Mutations in a minibinder against a Streptomyces 2'-5' RNA ligase family protein

The target was a 2'-5' RNA ligase family protein from Streptomyces, with the sequence: MRGRTVGSGWAHALGETALTILLPDADPLIREDFPAHVSVLFPFLHRDRIDPSVRRRLGELMRTHEPFGLTFSEFGRYPGVLYLDPWPADPVRALTKSVVEAWPECAPYRGIFGEDGLQPHLTLANSLGPEAAPAVYDALEAALAPLLPLTVTVRHVTLVTWDGTAWRDTERFALGTGSPVQGP

The starting minibinder was: LSENMTAKERAEYVAEEMVEEYKEQMAEYEKQLEETPESDTERREEIEDEMDEYDDYMNNKMKQFI

Modelled complex:
């Protein structure tokens, strides 16, 4: 991304999309202008390439994954970034693997972090700066720690689209129910 | 990247390399300012503008941690 016109970290162009797990119960933890989420695949296809066949394929793919729980209790840090580790992480990795296998042209994080992108995580802040002092992280963790642990159930993956000013939920794709199909 | 690194270890390595690159580039700009006479206000402003632009670029790059 050239970055000349947009100041946000991942919302650069009209119609750019992502597949994400939205976690509204975690919104009070977020210290940025985005909703609480765990990314499944960022970026995904541009919205103009998301036609009914892509939507059907996403729906079918998501139904092969069962709903799962996530617990957030442990902070992590990268320079300028504070996040929470989900437990267990593997169900999220499985979602990403399924989508990447179906759309191999969508490199996680544009390849910046290597072929596999980032581990599953819930970003709390990502604009602290490359040289933020340990005290900045310590203060945020102390303020947020009383809100943990947080447990959520994941039942959908959401397609979000950048509309030029905000990320919009354009469609939710339900995970499988785990119930057997009662046949004819 | 090391073939035995976890994804988390790779992300930490990439982030640390970004910080080291940032520090080196900022030190280079600071050296240019030290070498520019205080009276050459136009050149000093050009360097400071480049520093601001680079700082914005790096902060936006770090926001890719999403």
């Amino acid at each position: 991304m050239r970055g000349r016109t947009v100041g946000s970290g991942w919302a650069h162009a009209l119609g750019e999309t992502a597949l994400t797990i939205l976690l509204p119960d975690a919104d009070p933890l977020i210290r940025e202008d985005f909703p609480a989420h765990v990314s499944v695949l960022f970026p995904f296809l541009h919205r103009d390439r998301i036609d009914p066949s892509v939507r059907r394929r996403l729906g079918e793919l998501m139904r092969t994954h069962e709903p799962f729980g996530l617990t957030f209790s442990e902070f992590g840090r990268y320079p300028g970034v504070l996040y929470l580790d989900p437990w267990p992480a593997d169900p999220v990795r499985a979602l990403t693997k399924s989508v990447v296998e179906a759309w191999p042209e969508c490199a996680p994080y544009r390849g910046i972090f290597g072929e596999d992108g980032l581990q599953p995580h819930l970003t709390l802040a990502n604009s602290l700066g490359p040289e933020a002092a340990p005290a900045v992280y310590d203060a945020l963790e102390a303020a947020l720690a009383p809100l943990l642990p947080l447990t959520v159930t994941v039942r959908h993956v959401t397609l979000v689209t950048w509309d030029g000013t905000a990320w919009r939920d354009t469609e939710r794709f339900a995970l499988g129910t785990g119930s057997p199909v009662q046949g004819p | 990247l090391s073939e035995n690194m976890t994804a988390k270890e790779r992300a930490e390595y990439v982030a640390e390399e970004m910080v080291e690159e940032y520090k080196e580039q900022m030190a280079e700009y600071e050296k240019q300012l030290e070498e520019t006479p205080e009276s050459d206000t136009e050149r000093r402003e050009e360097i400071e503008d480049e520093m601001d632009e680079y700082d914005d670029y790096m902060n936006n790059k770090m926001k890719q941690f999403i």

All structures were computed, and every binding outcome was inferred from them rather than measured.

1. With A7Y and K8R in the binder's first helix, predicted affinity fell. Tyr7 hydrogen-bonded to the backbone of target Asp116 and Leu118, and Arg8 kept the salt bridge to target Asp85 while adding a hydrogen bond to Tyr83. However, binder Ala11 and Glu12 lost their packing against target Tyr78, which may have outweighed those gains. The starting design remained the running best.

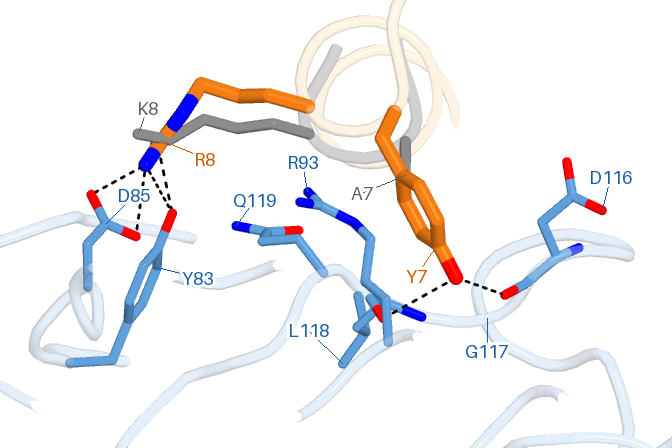
A7Y and K8R near target Tyr83, Asp85, Asp116 and Leu118, with old side chains gray, new ones orange and target residues blue. The close-ups each come from a single predicted structure, whose polar contacts are dashed; some don't hold up in repeat predictions, and the text doesn't count them.

2. E12N and K63E left predicted affinity about level and were not kept. Asn12 lay against target Tyr78 as glutamate had. Position 63, in the second helix, retained its hydrogen bond to target Asn126 despite the charge reversal, plausibly because that bond used the binder's backbone.

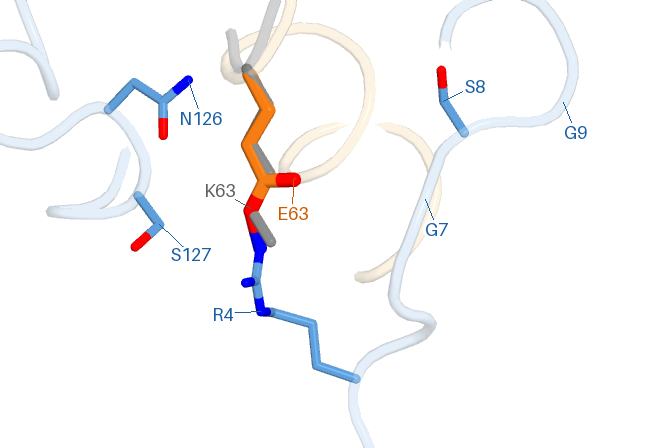
K63E beside target Asn126 and Ser127.

3. Predicted affinity fell sharply after F65L and I66L at the binder's C-terminus, and the pair was discarded. Phe65 had sat among target Tyr78, Val81, Phe113 and Leu118, and Ile66 against His37 and Phe42. No reliable complex was predicted, so neither leucine could be blamed individually.

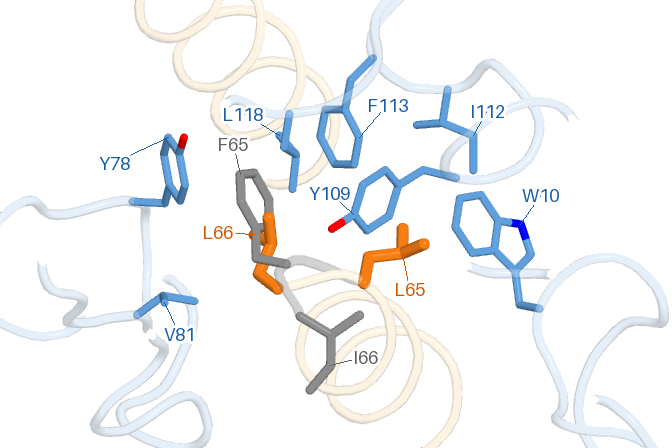
F65L and I66L with target Tyr78, Val81, Phe113 and Leu118.

4. L1M with Y22I lowered predicted affinity and was set aside. Neither residue at position 1 held a lasting contact with the target. In the first helix, Tyr22 had covered target Pro130 and Glu131, whereas the shorter isoleucine reached only Pro130. Binder Arg10 also lost its salt bridge to target Asp116, and either loss may have contributed.

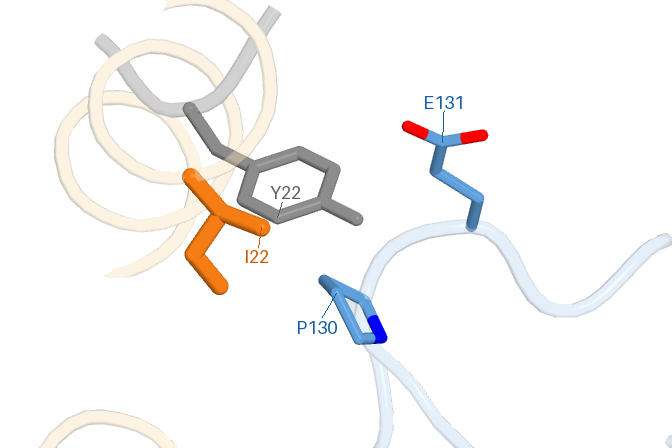
Y22I beside target Pro130 and Glu131.

5. A11M and K63L brought a fall in predicted affinity and were not retained. Met11 extended beyond target Tyr78 to Leu118 and Gln119, and Leu63 added packing on target Leu128. The binder shifted, though, and its Arg10 parted from target Asp116. The extra bulk at position 11 may have unseated the first helix.

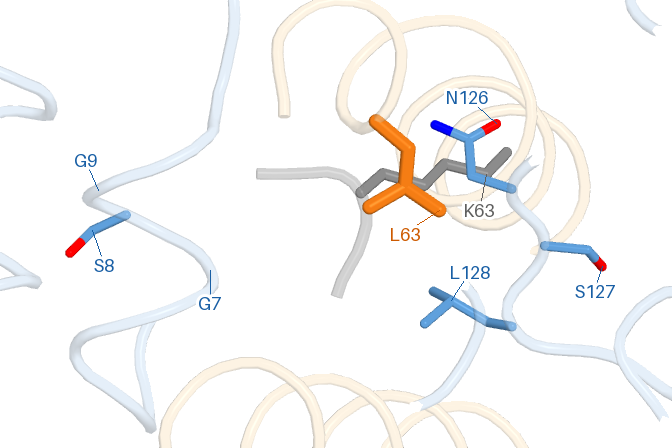
K63L near target Asn126 and Leu128.

6. L1A and A15D were rejected after a large fall in predicted affinity. The complex could not be modelled with confidence. Leu1 had made no consistent contact, but Ala15 in the first helix had rested on target Pro79, so a carboxylate forced against that nonpolar ring was the likelier cause.

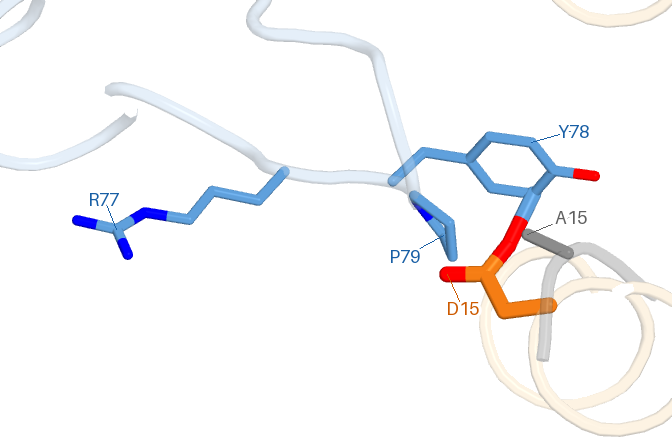
A15D facing target Tyr78 and Pro79.

7. With M62F and I66F, predicted affinity rose, giving a new running best. Phe62 in the second helix spanned target Pro79 and Pro130, where methionine had met only Pro79. The terminal Phe66 kept isoleucine's backbone hydrogen bonds and its packing on target His37 and Phe42, and also reached Phe34 and Trp167. The broad rings probably suited these proline and aromatic surfaces, although their contributions were not separated.

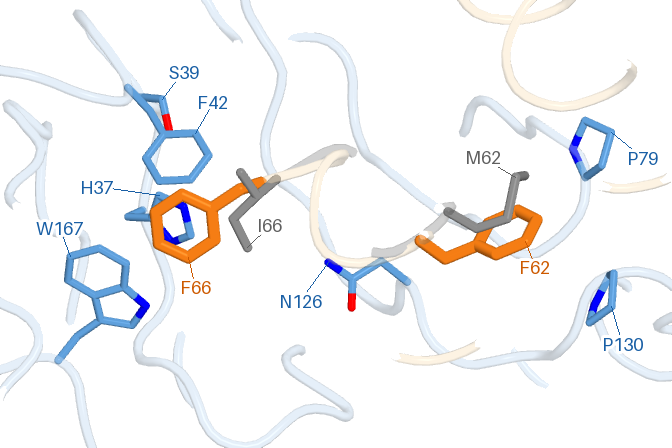
M62F and I66F with target His37, Phe42, Pro79, Pro130 and Trp167.

8. R10M and F65L, made on this new design, cut predicted affinity steeply and were dropped. No dependable binding arrangement emerged. Methionine could not replace the hydrogen bond from binder Arg10 to the backbone of target Phe113, and leucine may have underfilled the hydrophobic pocket that Phe65 then occupied.

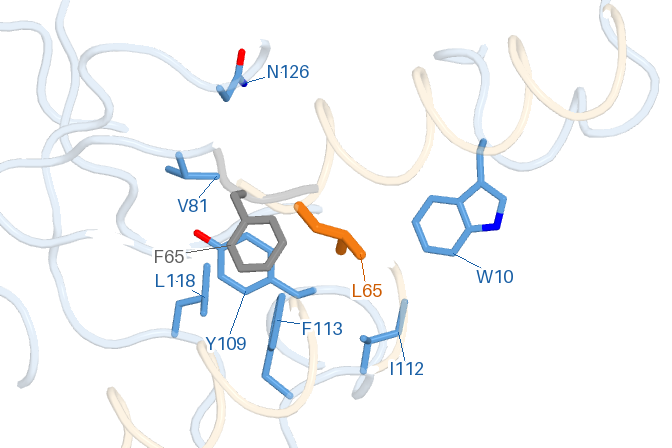
F65L among target Val81, Phe113 and Leu118.

9. A large fall in predicted affinity followed A7S and F62W, and the running best stood. Ala7 had packed against target Gln119, and Phe62 against Pro79 and Pro130; serine and tryptophan instead hydrogen-bonded to the backbone of target Gly117 and Pro79, respectively. The binder moved, and its Phe65 lost target Val81 and Leu118. The new polar bonds apparently did not repay the disturbed packing.

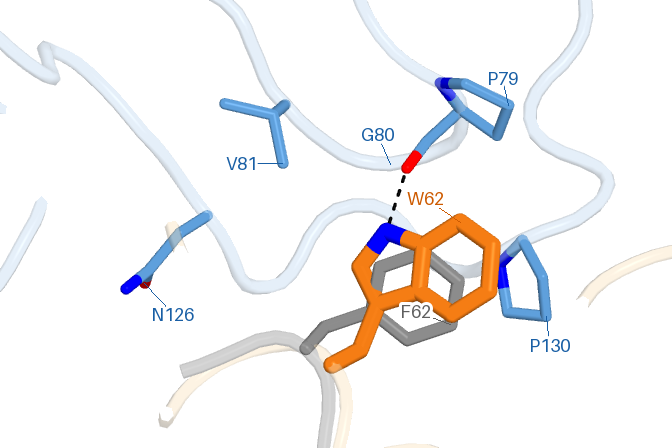
F62W near target Pro79 and Pro130.

10. K8Q and R10Y sent predicted affinity far down and were abandoned. The prediction gave no trustworthy placement of the binder. Both mutations removed positive charge from the first helix, and neutral glutamine could not reproduce the salt bridge to target Asp85. That loss, or the loss of binder Arg10's bond to target Phe113, may have been responsible.

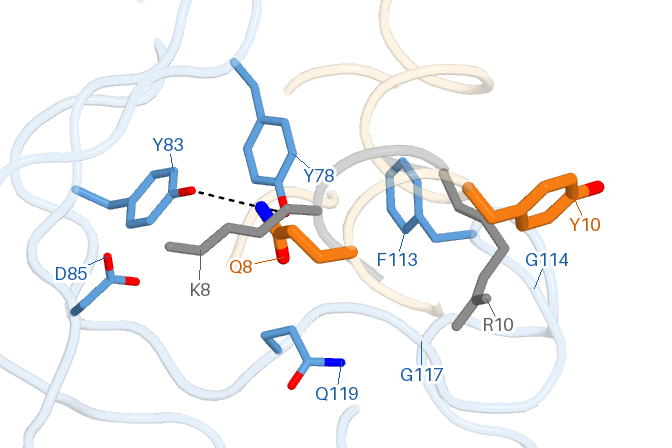
K8Q and R10Y near target Asp85, Phe113 and Gln119.

11. Predicted affinity was essentially unchanged by K8R and Y57S, so neither was adopted. Arg8 preserved the contacts with target Asp85 and Gln119 and again bonded to Tyr83, while Ser57 in the second helix gave up tyrosine's packing on target Thr5. Arginine thus seemed an acceptable substitute for lysine, unless opposing effects had cancelled.

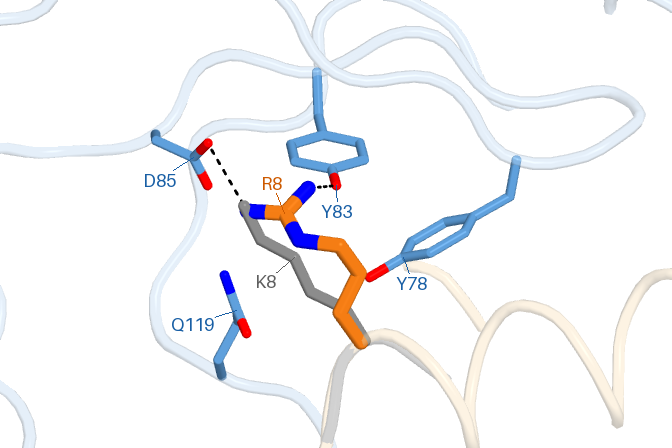
K8R with target Tyr83, Asp85 and Gln119.

12. Q25M and E53D made no appreciable difference to predicted affinity and were not carried forward. Position 25 in the first helix stayed free of persistent contacts. Position 53 in the second only grazed the target's N-terminal loop, at Met1 and Val6 before and Arg4 and Val6 afterwards, so both sites appeared peripheral.

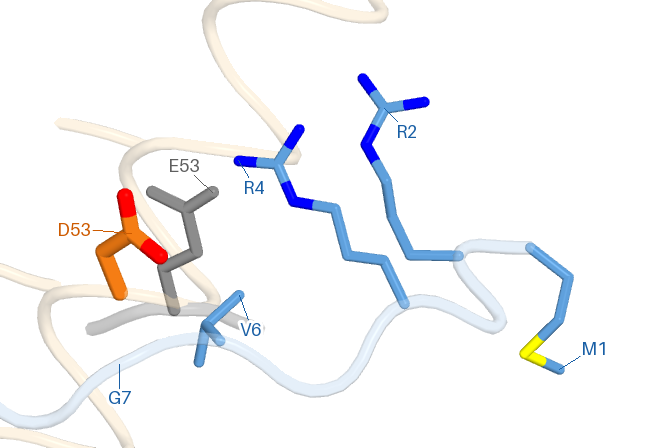
E53D near target Met1, Arg4 and Val6.

13. After E50R and Y57L in the second helix, predicted affinity fell and the running best was unchanged. Glu50 had brushed target Met1 and Tyr57 had packed on Thr5; neither replacement engaged the target steadily. Since the Thr5 contact had also disappeared without a net penalty in round 11, the contacts did not explain this result.

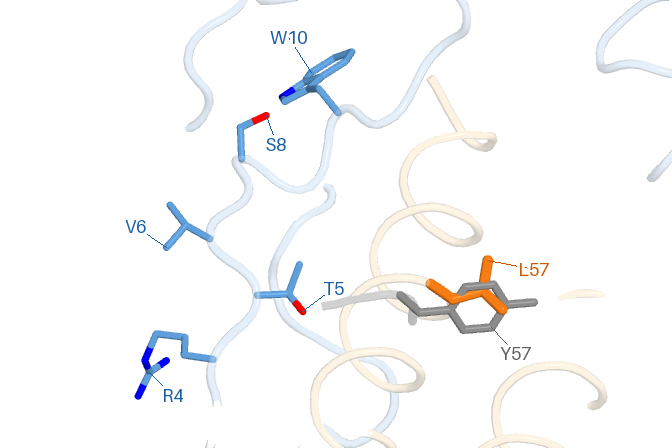
Y57L beside target Thr5 and Val6.

14. E12Y and E16K raised predicted affinity, and this design became the running best. Tyr12 covered target Pro79 as well as Tyr78, and Lys16 packed against Pro79, which glutamate had only skimmed. An aromatic ring and a long aliphatic stem probably suited this patch better than carboxylates. The binder also repositioned: its Val19, Tyr22 and Met58 gathered on target Leu128, and its Phe66 now occupied the pocket formerly held by Phe65.

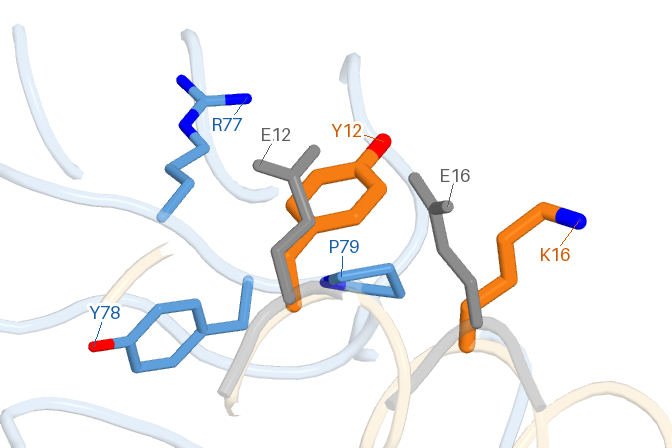
E12Y and E16K against target Tyr78 and Pro79.

15. F62M and F66Q produced a steep fall in predicted affinity and were not kept. Phe62 had contacted target Gly80, Val81 and Asn126 through Leu128, whereas methionine scarcely met Pro79. Gln66 hydrogen-bonded to target His12 but left the pocket of Tyr78, Val81, Phe113 and Leu118. The binder shifted and its first helix lost target Leu128, suggesting that one or both rings had anchored the new arrangement.

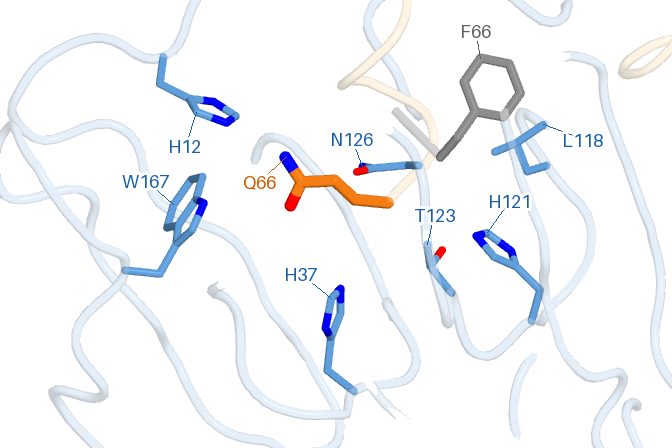
F66Q near target His12, His121 and Thr123.

16. Predicted affinity rose with K61V and F65L, and both entered the running best. Val61 lay against target Trp10 as lysine had, but without a charge. Leu65 retained target Trp10 and Phe113 while releasing Phe42 and Tyr109, and binder Phe66 gained a backbone hydrogen bond to target His121. Unlike in rounds 3 and 8, position 65 was no longer filling the main pocket, which may explain why leucine was now accommodated.

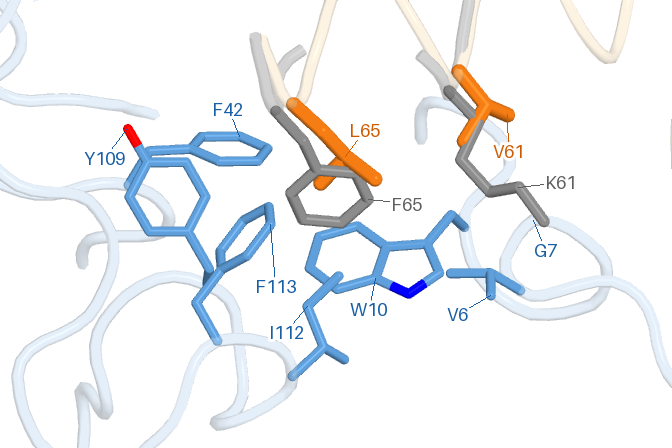
K61V and F65L with target Trp10, Phe42, Tyr109 and Phe113.

17. E17T and F66Y lowered predicted affinity greatly and were rejected. No credible complex was obtained. Glu17 in the first helix had lacked stable target contacts, so the likelier cause was tyrosine's hydroxyl, which may have found neither room nor a partner in the hydrophobic pocket around target Val81 and Leu118.

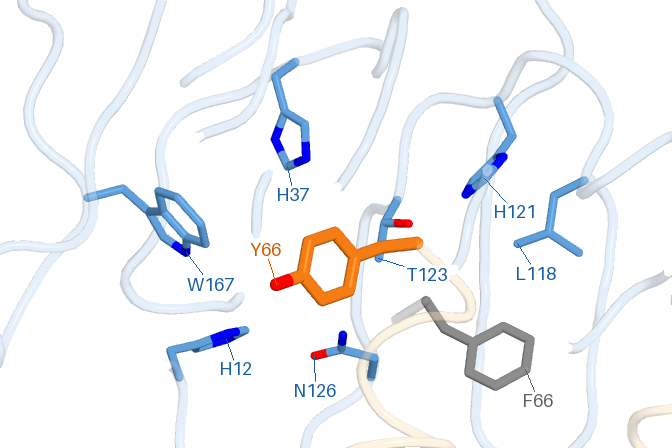
F66Y near target Leu118, His121 and Thr123.

The best design overall came from round 16. It carried E12Y, E16K, K61V, M62F, F65L and I66F, and its predicted affinity was far above that of the starting design, with a confidently modelled interface.

Its sequence was: LSENMTAKERAYYVAKEMVEEYKEQMAEYEKQLEETPESDTERREEIEDEMDEYDDYMNNVFKQLF

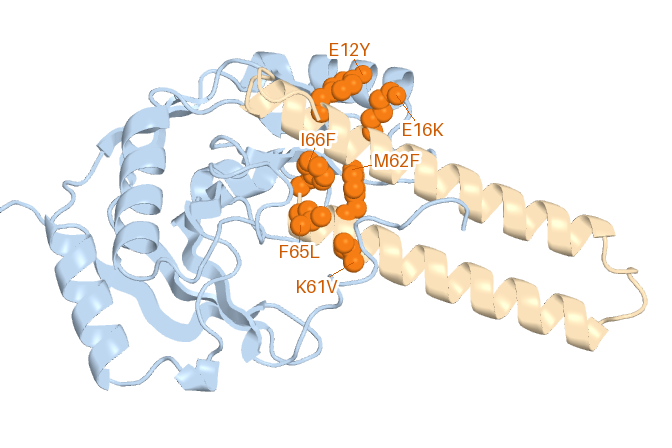
The final complex, with the target pale blue, the binder pale orange and side chains that differ from the start as orange spheres.

For this target, the predictions favored a phenylalanine in the pocket of Tyr78, Val81, Phe113 and Leu118, finally supplied by binder position 66, whose backbone bonded to target His121 and Thr123. They favored another at position 62 against target Val81 and Leu128, and aliphatic residues at 61 and 65 against target Trp10 once position 66 filled the pocket. In the first helix, the preferred designs had small residues at 7, 11 and 15, tyrosine at 12 and lysine at 16 over target Tyr78 and Pro79, and Val19 and Tyr22 on target Leu128. They also kept a positive charge at 8 for target Asp85 and arginine at 10 for the backbone of target Phe113.

The predictions disfavored designs with aspartate at binder position 15, glutamine or tyrosine at 66, tryptophan at 62, or added bulk at 7 or 11. Extra hydrogen bonds did not appear to compensate for displaced hydrophobic packing. Because every round changed two residues together, these preferences for individual positions remained inferences.